Mutating a minibinder against a Brevibacillus laterosporus DUF1266 protein

An arginine stands out at this site on the DUF1266 domain-containing protein from Brevibacillus laterosporus. It sits beside a largely hydrophobic, helical surface, and meets both nonpolar and acidic side chains of the starting design, a three-helix minibinder of 63 residues. All structures and binding effects here are computed rather than measured, so they may be mistaken.

Target: MYLNTENWGIENKEDLLQSLQWLSKEGHRHSFDEMKFFLSTLSERDQLHYIESIPKTSEKYRDYRIVKAYMDRLPLAGIAAWDWGRYANLCRKGAFVGYLSDDEALKLAKQVAVIAQQQYSSWQGFGTSFLIGRQFWWAQTTSESAEKMARFARNLILHPNSLWNQLDWNLPLE

Starting binder, the first baseline: MPREDSPLNRLFRAIRRQVRRLAGDDLSDDDVDDLATFMELAFLMAGGDDVPAVDRFFRLLER

Computed backbone of the complex, before any changes:
Amino acid sequence: MYLNTENWGIENKEDLLQSLQWLSKEGHRHSFDEMKFFLSTLSERDQLHYIESIPKTSEKYRDYRIVKAYMDRLPLAGIAAWDWGRYANLCRKGAFVGYLSDDEALKLAKQVAVIAQQQYSSWQGFGTSFLIGRQFWWAQTTSESAEKMARFARNLILHPNSLWNQLDWNLPLE
Amino acid sequence: MPREDSPLNRLFRAIRRQVRRLAGDDLSDDDVDDLATFMELAFLMAGGDDVPAVDRFFRLLER
Repeated sequence: MYLNTENWGIENKEDLLQSLQWLSKEGHRHSFDEMKFFLSTLSERDQLHYIESIPKTSEKYRDYRIVKAYMDRLPLAGIAAWDWGRYANLCRKGAFVGYLSDDEALKLAKQVAVIAQQQYSSWQGFGTSFLIGRQFWWAQTTSESAEKMARFARNLILHPNSLWNQLDWNLPLE
Repeated sequence: MPREDSPLNRLFRAIRRQVRRLAGDDLSDDDVDDLATFMELAFLMAGGDDVPAVDRFFRLLER
């Protein structure tokens, strides 16, 4: 049995656990935070000059454009929400294919839920950070696709019957 | 062996249905999965390792 997420290539339990460890210890947030810290050492003008010196067809240019657009509008935890959501997603998929028992998957996913609750203060903060992290992760992201996803997320955030309006972010986890 | 009846997978399918119903009508399957993953943490935060928490969660999703 084979987990085929577009970026994981997970073929067994050991591959799954390595991916979970990477998300836990590093994740996509590491690259985002390195770029953010670098840009933060520059004036606004020098930030723009640096970014425009990067070949516009490169992933590096796209990555820096996204970091620049959002670095001052994210909570302190940055895009970690994306890594925690991916972690939980892999736990569930691992259980589905039989690499994890249901109990193992729940235990692991709950560990990152606790971390997310500590790092973010609201569904809105977690959700926007998740979506920006998704945008940073996805190399083929366009402004149109990012705007579409943001509109869908906004519909969920605003709908009175959605989970986000029915659950308190600060629910005790233990 | 398939794990279709696990609590997590039943819950995820219910979350996917809410996402399609509430978020909008032009979602790809991957978009639905990412939004449902975002909401999956809500189940875990509601105490998703016991049956009463799962039942409360399903009742919320039915609204």

1. Ala42Met lengthens a helix 2 residue that rests against target Trp123 and Leu163. The Ala42Met variant is predicted to keep its affinity. Methionine also reaches target Trp164 and Leu167, but the extra contact brings no clear benefit, and the baseline stays.

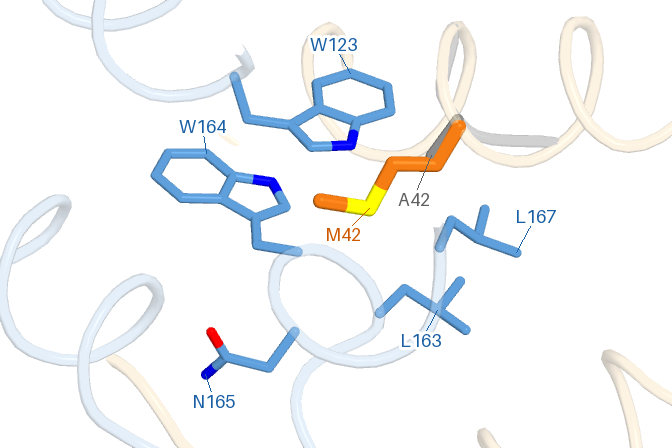
Ala42Met near target Trp123, Leu163 and Trp164, with the old side chain gray, the new one orange and target residues blue. Throughout, dashed lines are the polar contacts of just the one model drawn; the text counts only contacts that most of the models share.

2. Leu8Met/Asn9Ala changes helix 1, where Leu8 touches target Arg92, Ala105 and Leu106, and Asn9 touches target Phe96. Here's what the pair does in the model: it leaves affinity about unchanged. Met8 still meets Arg92 and Leu106, while Ala9 has no lasting partner. The Phe96 contact looks dispensable, and neither mutation is kept.

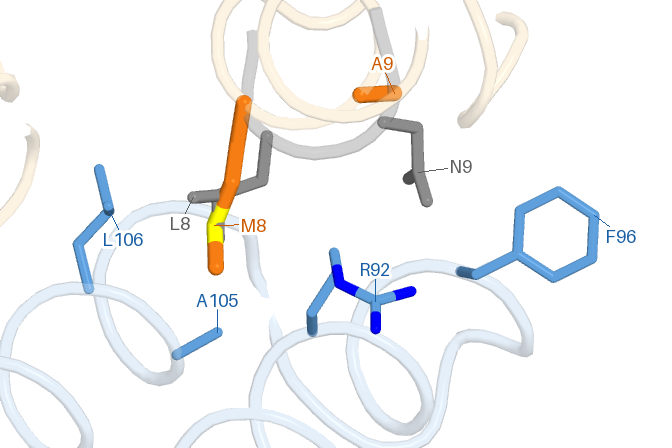
Leu8Met/Asn9Ala beside target Arg92, Phe96, Ala105 and Leu106.

3. Asp34Ser/Leu60Arg replaces a helix 2 aspartate salt-bridged to target Arg134 and a helix 3 leucine touching target Gln166. On a quick pass, the prediction seems binding-neutral. Ser34 still lies against Arg134, and Arg60 makes no stable contact. A small polar residue apparently suffices at 34 in this pose. The baseline is unchanged.

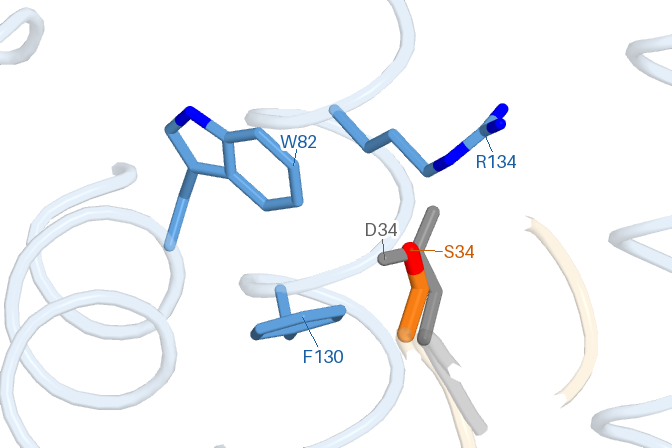
Asp34Ser with target Trp82, Phe130 and Arg134.

4. Leu44Val shortens a helix 2 side chain that contacts target Ala109. It is worth a look, because it doesn't move predicted binding. Valine touches target Leu106, Ala109 and Lys110, suggesting that either aliphatic shape fits. The baseline keeps leucine.

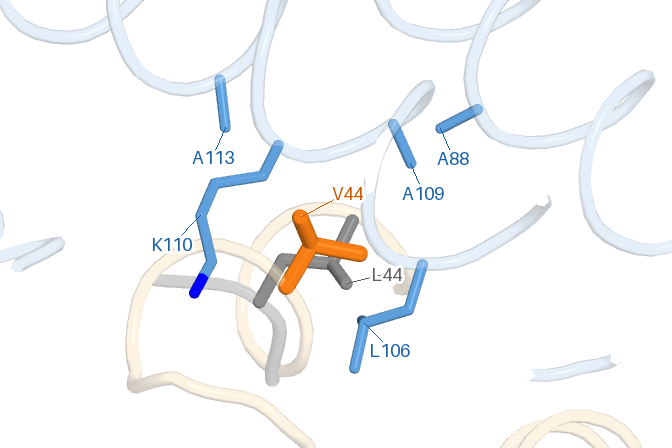
Leu44Val among target Leu106, Ala109 and Lys110.

5. Leu27Phe sits in the loop between helices 1 and 2, where leucine touches target Phe152. With this mutation, the binder is predicted to bind far more readily. The ring meets both Phe152 and Lys148 of the target, and the pose shifts, bringing binder Leu8 against target Cys91 and Ala109. The gain may come from broader aromatic packing, the reseated binder, or both. This design becomes the baseline.

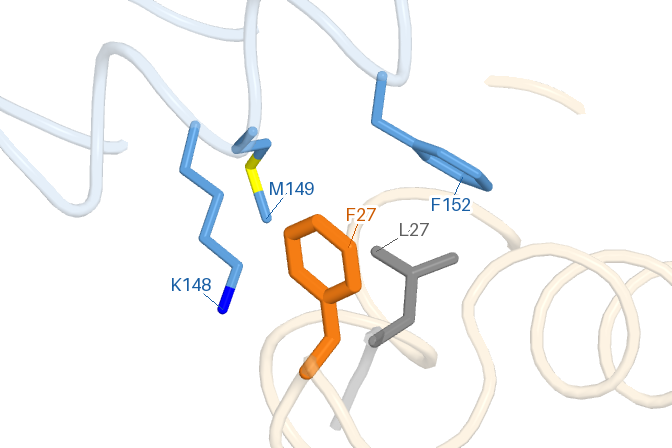
Leu27Phe beside target Lys148, Met149 and Phe152.

6. Phe57Val/Leu60Arg alters helix 3, where Phe57 now contacts target Ser162 and Leu163, and Leu60 contacts target Asn161. Judged against the baseline, the pair confers diminished predicted binding. Neither new residue holds on to that target loop. Losing the ring is a plausible cause, since Arg60 is tolerated in design 3, but the pose differs there and neither mutation is tested alone. Both are dropped.

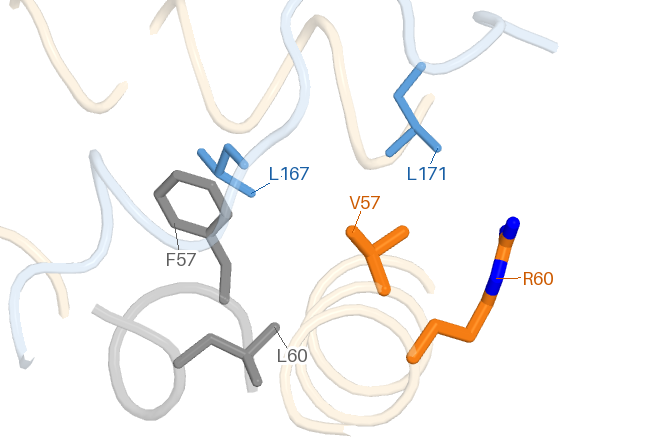
Phe57Val/Leu60Arg with target Leu167 and Leu171, the old binder laid onto the new pose.

7. Leu44Lys/Met45Thr changes neighbors on helix 2. Leu44 touches target Ala109 and Lys110, while Met45 nestles among target Ala113, Ala116, Trp123, Phe126, Trp169 and Leu173. The variant is predicted to lose a great deal of affinity and is dropped. No reliable pose emerges, so its contacts are unknown. Lysine might repel Lys110, and threonine probably underfills the hydrophobic pocket, but their effects can't be separated.

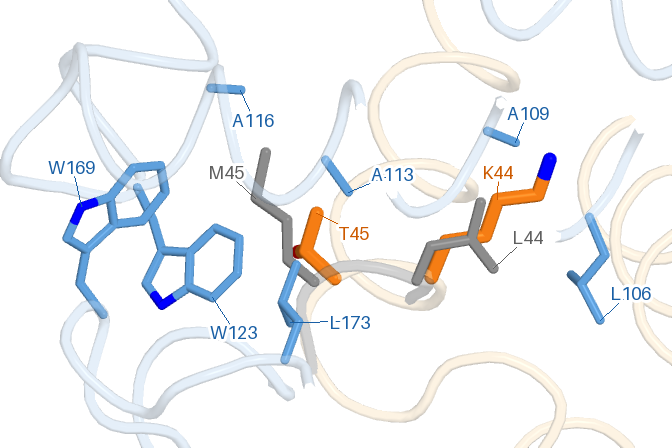
Leu44Lys/Met45Thr laid onto the earlier design's pose, near target Ala109, Ala113, Trp123 and Trp169.

8. Glu40Asp shortens the helix 2 acid that pairs with target Arg92. Here's what it does: it sharply lowers predicted affinity, so glutamate stays. Asp40 has no consistent target contact, and binder Arg16 ends up near Arg92. The shorter acid may leave those positive charges poorly balanced, and aspartate is also a weaker helix former.

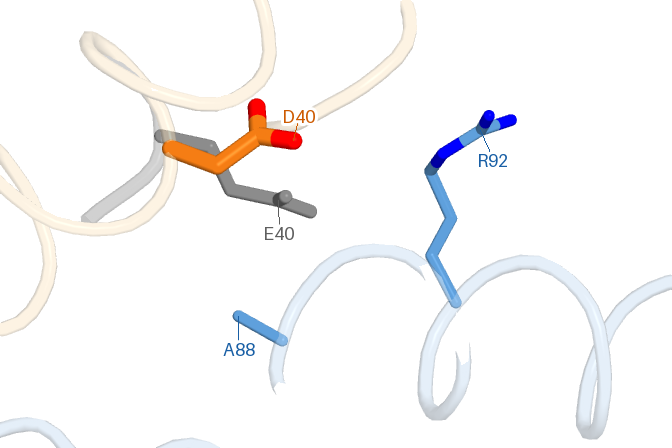
Glu40Asp with target Ala88 and Arg92.

9. Asp31Glu extends a helix 2 acid that bridges to target Arg134 and touches Met149. A quick look at the prediction suggests no real change in binding. Glutamate keeps Met149, forms its salt bridge with target Lys148 instead, and hydrogen-bonds to target Ser145. It looks like an even trade and isn't carried forward.

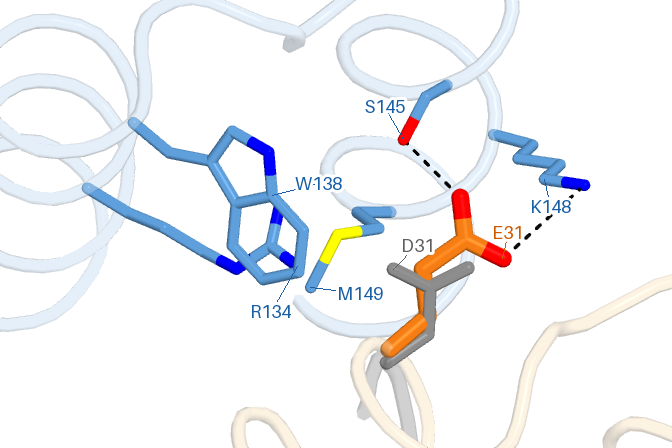
Asp31Glu among target Arg134, Ser145, Lys148 and Met149.

10. Leu22Lys/Glu40Asp changes a helix 1 leucine lying on target Phe152, along with the acid paired with target Arg92. The combination deserves a look, because it impairs modelled binding. Lys22 still touches Phe152, while Asp40 only grazes Arg92. Given design 8, aspartate is the likely cause, though the loss is milder here. Neither mutation is kept.

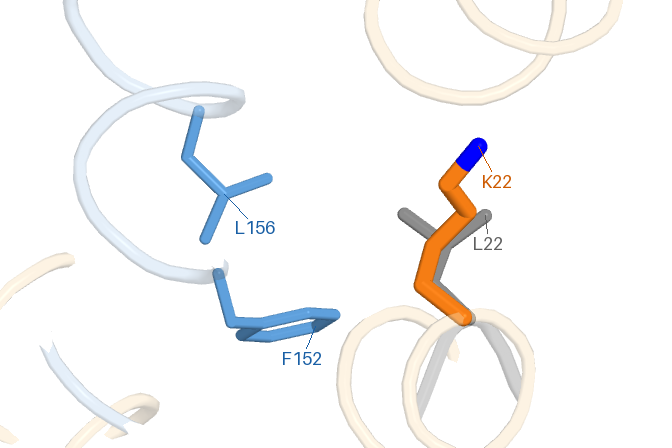
Leu22Lys beside target Phe152 and Leu156.

11. Asp34Glu adds a methylene to the helix 2 residue that rests on target Trp82 and pairs with Arg134. The binder is now expected to bind far less readily. Glu34 loses the salt bridge and merely brushes target Arg134 and Met149. The charge is the same, so length is probably the problem. Aspartate stays.

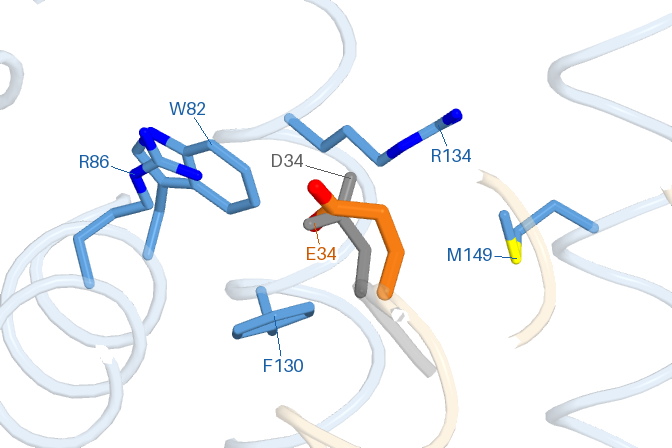
Asp34Glu near target Trp82, Arg134 and Met149.

12. Leu41Lys puts a charge on helix 2 where leucine fits among target Trp84, Gly85, Ala88, Ala113 and Phe126. Against the baseline, it confers greatly diminished binding in the model and is dropped. Lysine retains only Ala113 and Phe126, and likely pays heavily for shedding water in a nonpolar pocket.

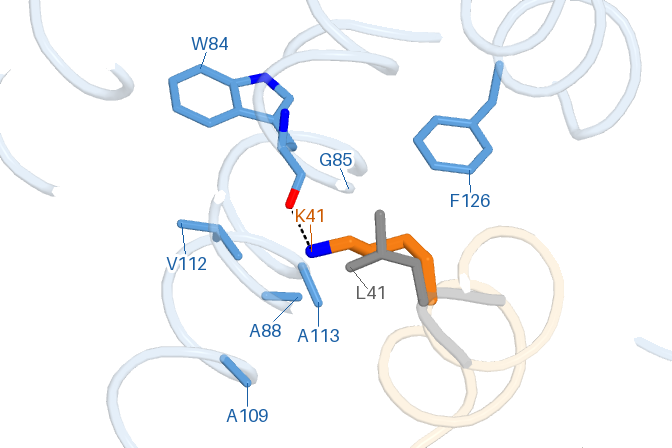
Leu41Lys among target Trp84, Ala88, Ala113 and Phe126.

13. Leu41Tyr places a ring in that same leucine's pocket, by target Trp84 and Phe126. The Leu41Tyr variant loses much of its predicted affinity. Tyrosine keeps most of the packing and hydrogen-bonds to the target backbone at Val112 and Ala113, yet binder Ser6 and Leu8 lose contacts. Its bulk may disturb how the binder sits, so new hydrogen bonds are no guarantee. Leucine stays.

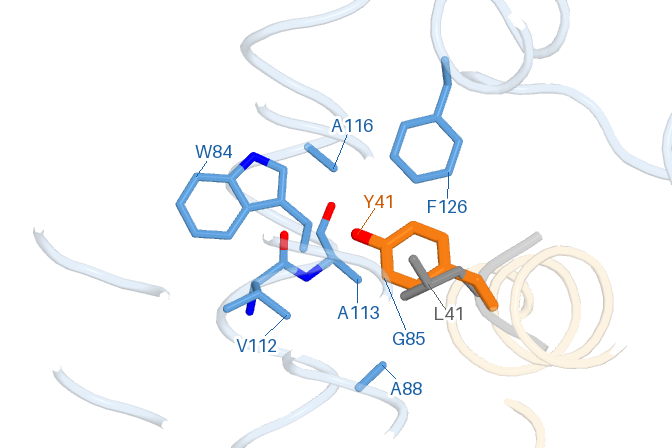
Leu41Tyr with target Trp84, Val112, Ala113 and Phe126.

14. Glu40Leu/Leu61Ile replaces the partner of target Arg92 and a helix 3 leucine touching target His159 and Ser162. Here's what that does: computed affinity stays about level. Leu40 skims target Ala88 and Asn89, and Ile61 keeps Ser162. The salt bridge therefore seems replaceable, and aspartate's penalty may owe more to a misplaced charge or poor helix formation. The baseline stands.

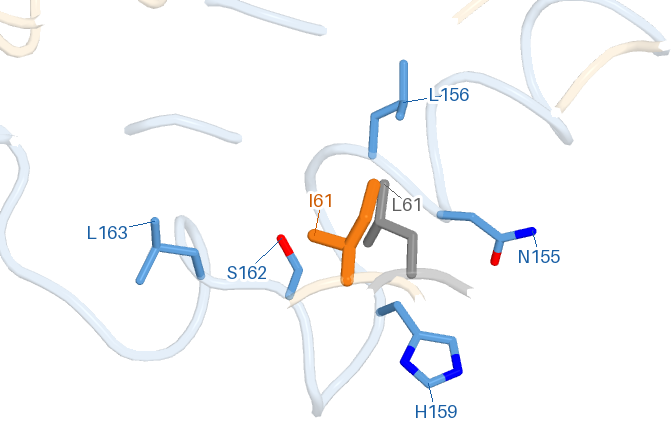
Leu61Ile near target Leu156, His159 and Ser162.

15. Phe12Asp swaps the helix 1 ring lying against target Arg92 for an acid. On a quick pass, it seems to hurt predicted binding badly, and it is discarded. The model finds no dependable pose. An acid near arginine sounds attractive, but the ring probably supplies packing that aspartate can't, and may also support the binder's fold.

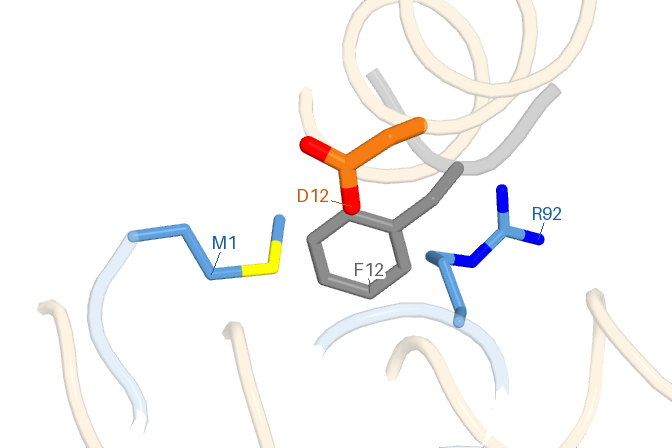
Phe12Asp with target Met1 and Arg92.

16. Phe38Leu/Ala42Met changes successive turns of helix 2. Phe38 touches target Phe126, Gly127, Phe130 and Trp164, and Ala42 touches only Trp164. The pair is worth a look, because it improves predicted binding. Leu38 gives up just Trp164, while Met42 reaches target Trp123, Phe126, Ile157 and Trp164. The smaller leucine may make room for methionine. Ala42Met alone is neutral in design 1, but that precedes the pose shift, so neither mutation earns sole credit. Both join the baseline.

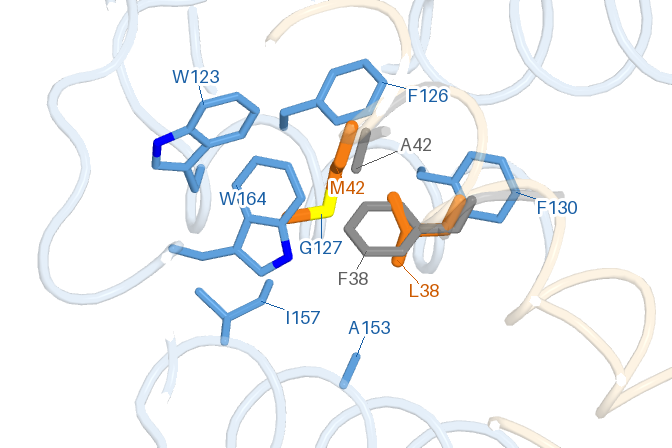
Phe38Leu/Ala42Met among target Trp123, Phe126, Phe130, Ile157 and Trp164.

17. Asp34Lys reverses the charge of the helix 2 residue beside target Trp82 and Arg134. The binder is now predicted to bind far less readily, so aspartate stays. Lysine leaves Arg134 for a salt bridge with target Glu6, the pose shifts, and the binder's N-terminal end loses target Asp102 and Cys91. Extra length and repulsion from Arg134 could both contribute.

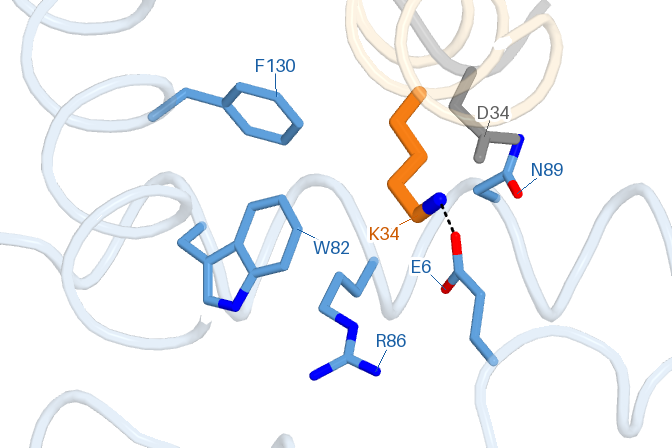
Asp34Lys with target Glu6, Trp82 and Arg86, the old binder laid onto the new pose.

The best overall is design 16, which carries Leu27Phe/Phe38Leu/Ala42Met. It is predicted to bind far better than the start, with a confidently modelled interface.

Final binder: MPREDSPLNRLFRAIRRQVRRLAGDDFSDDDVDDLATLMELMFLMAGGDDVPAVDRFFRLLER

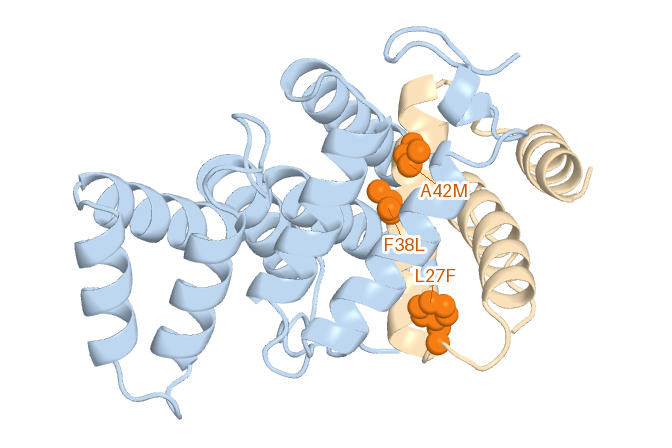
The final complex, with the target pale blue, the binder pale orange and side chains that differ from the start as orange spheres.

So what does this target want? The predictions favor a hydrophobic face on binder helix 2, with side chains sized to fit: leucine at 38 together with methionine at 42, leucine at 41, leucine or valine at 44, and probably a long nonpolar residue at 45. They also favor binder phenylalanines around that face, at 27 against target Lys148 and Phe152, at 12 against target Arg92, and possibly at 57 by target Leu163.

Among the binder's polar positions, 34 favors a short side chain beside target Arg134, 31 accepts either acid, and 40 takes glutamate or apparently leucine. The predictions argue against lysine or tyrosine at 41, aspartate at 12 or 40, glutamate or lysine at 34, and the pairs Leu44Lys/Met45Thr and Phe57Val/Leu60Arg. At this site, keeping a residue's charge is not enough if its length no longer suits the position.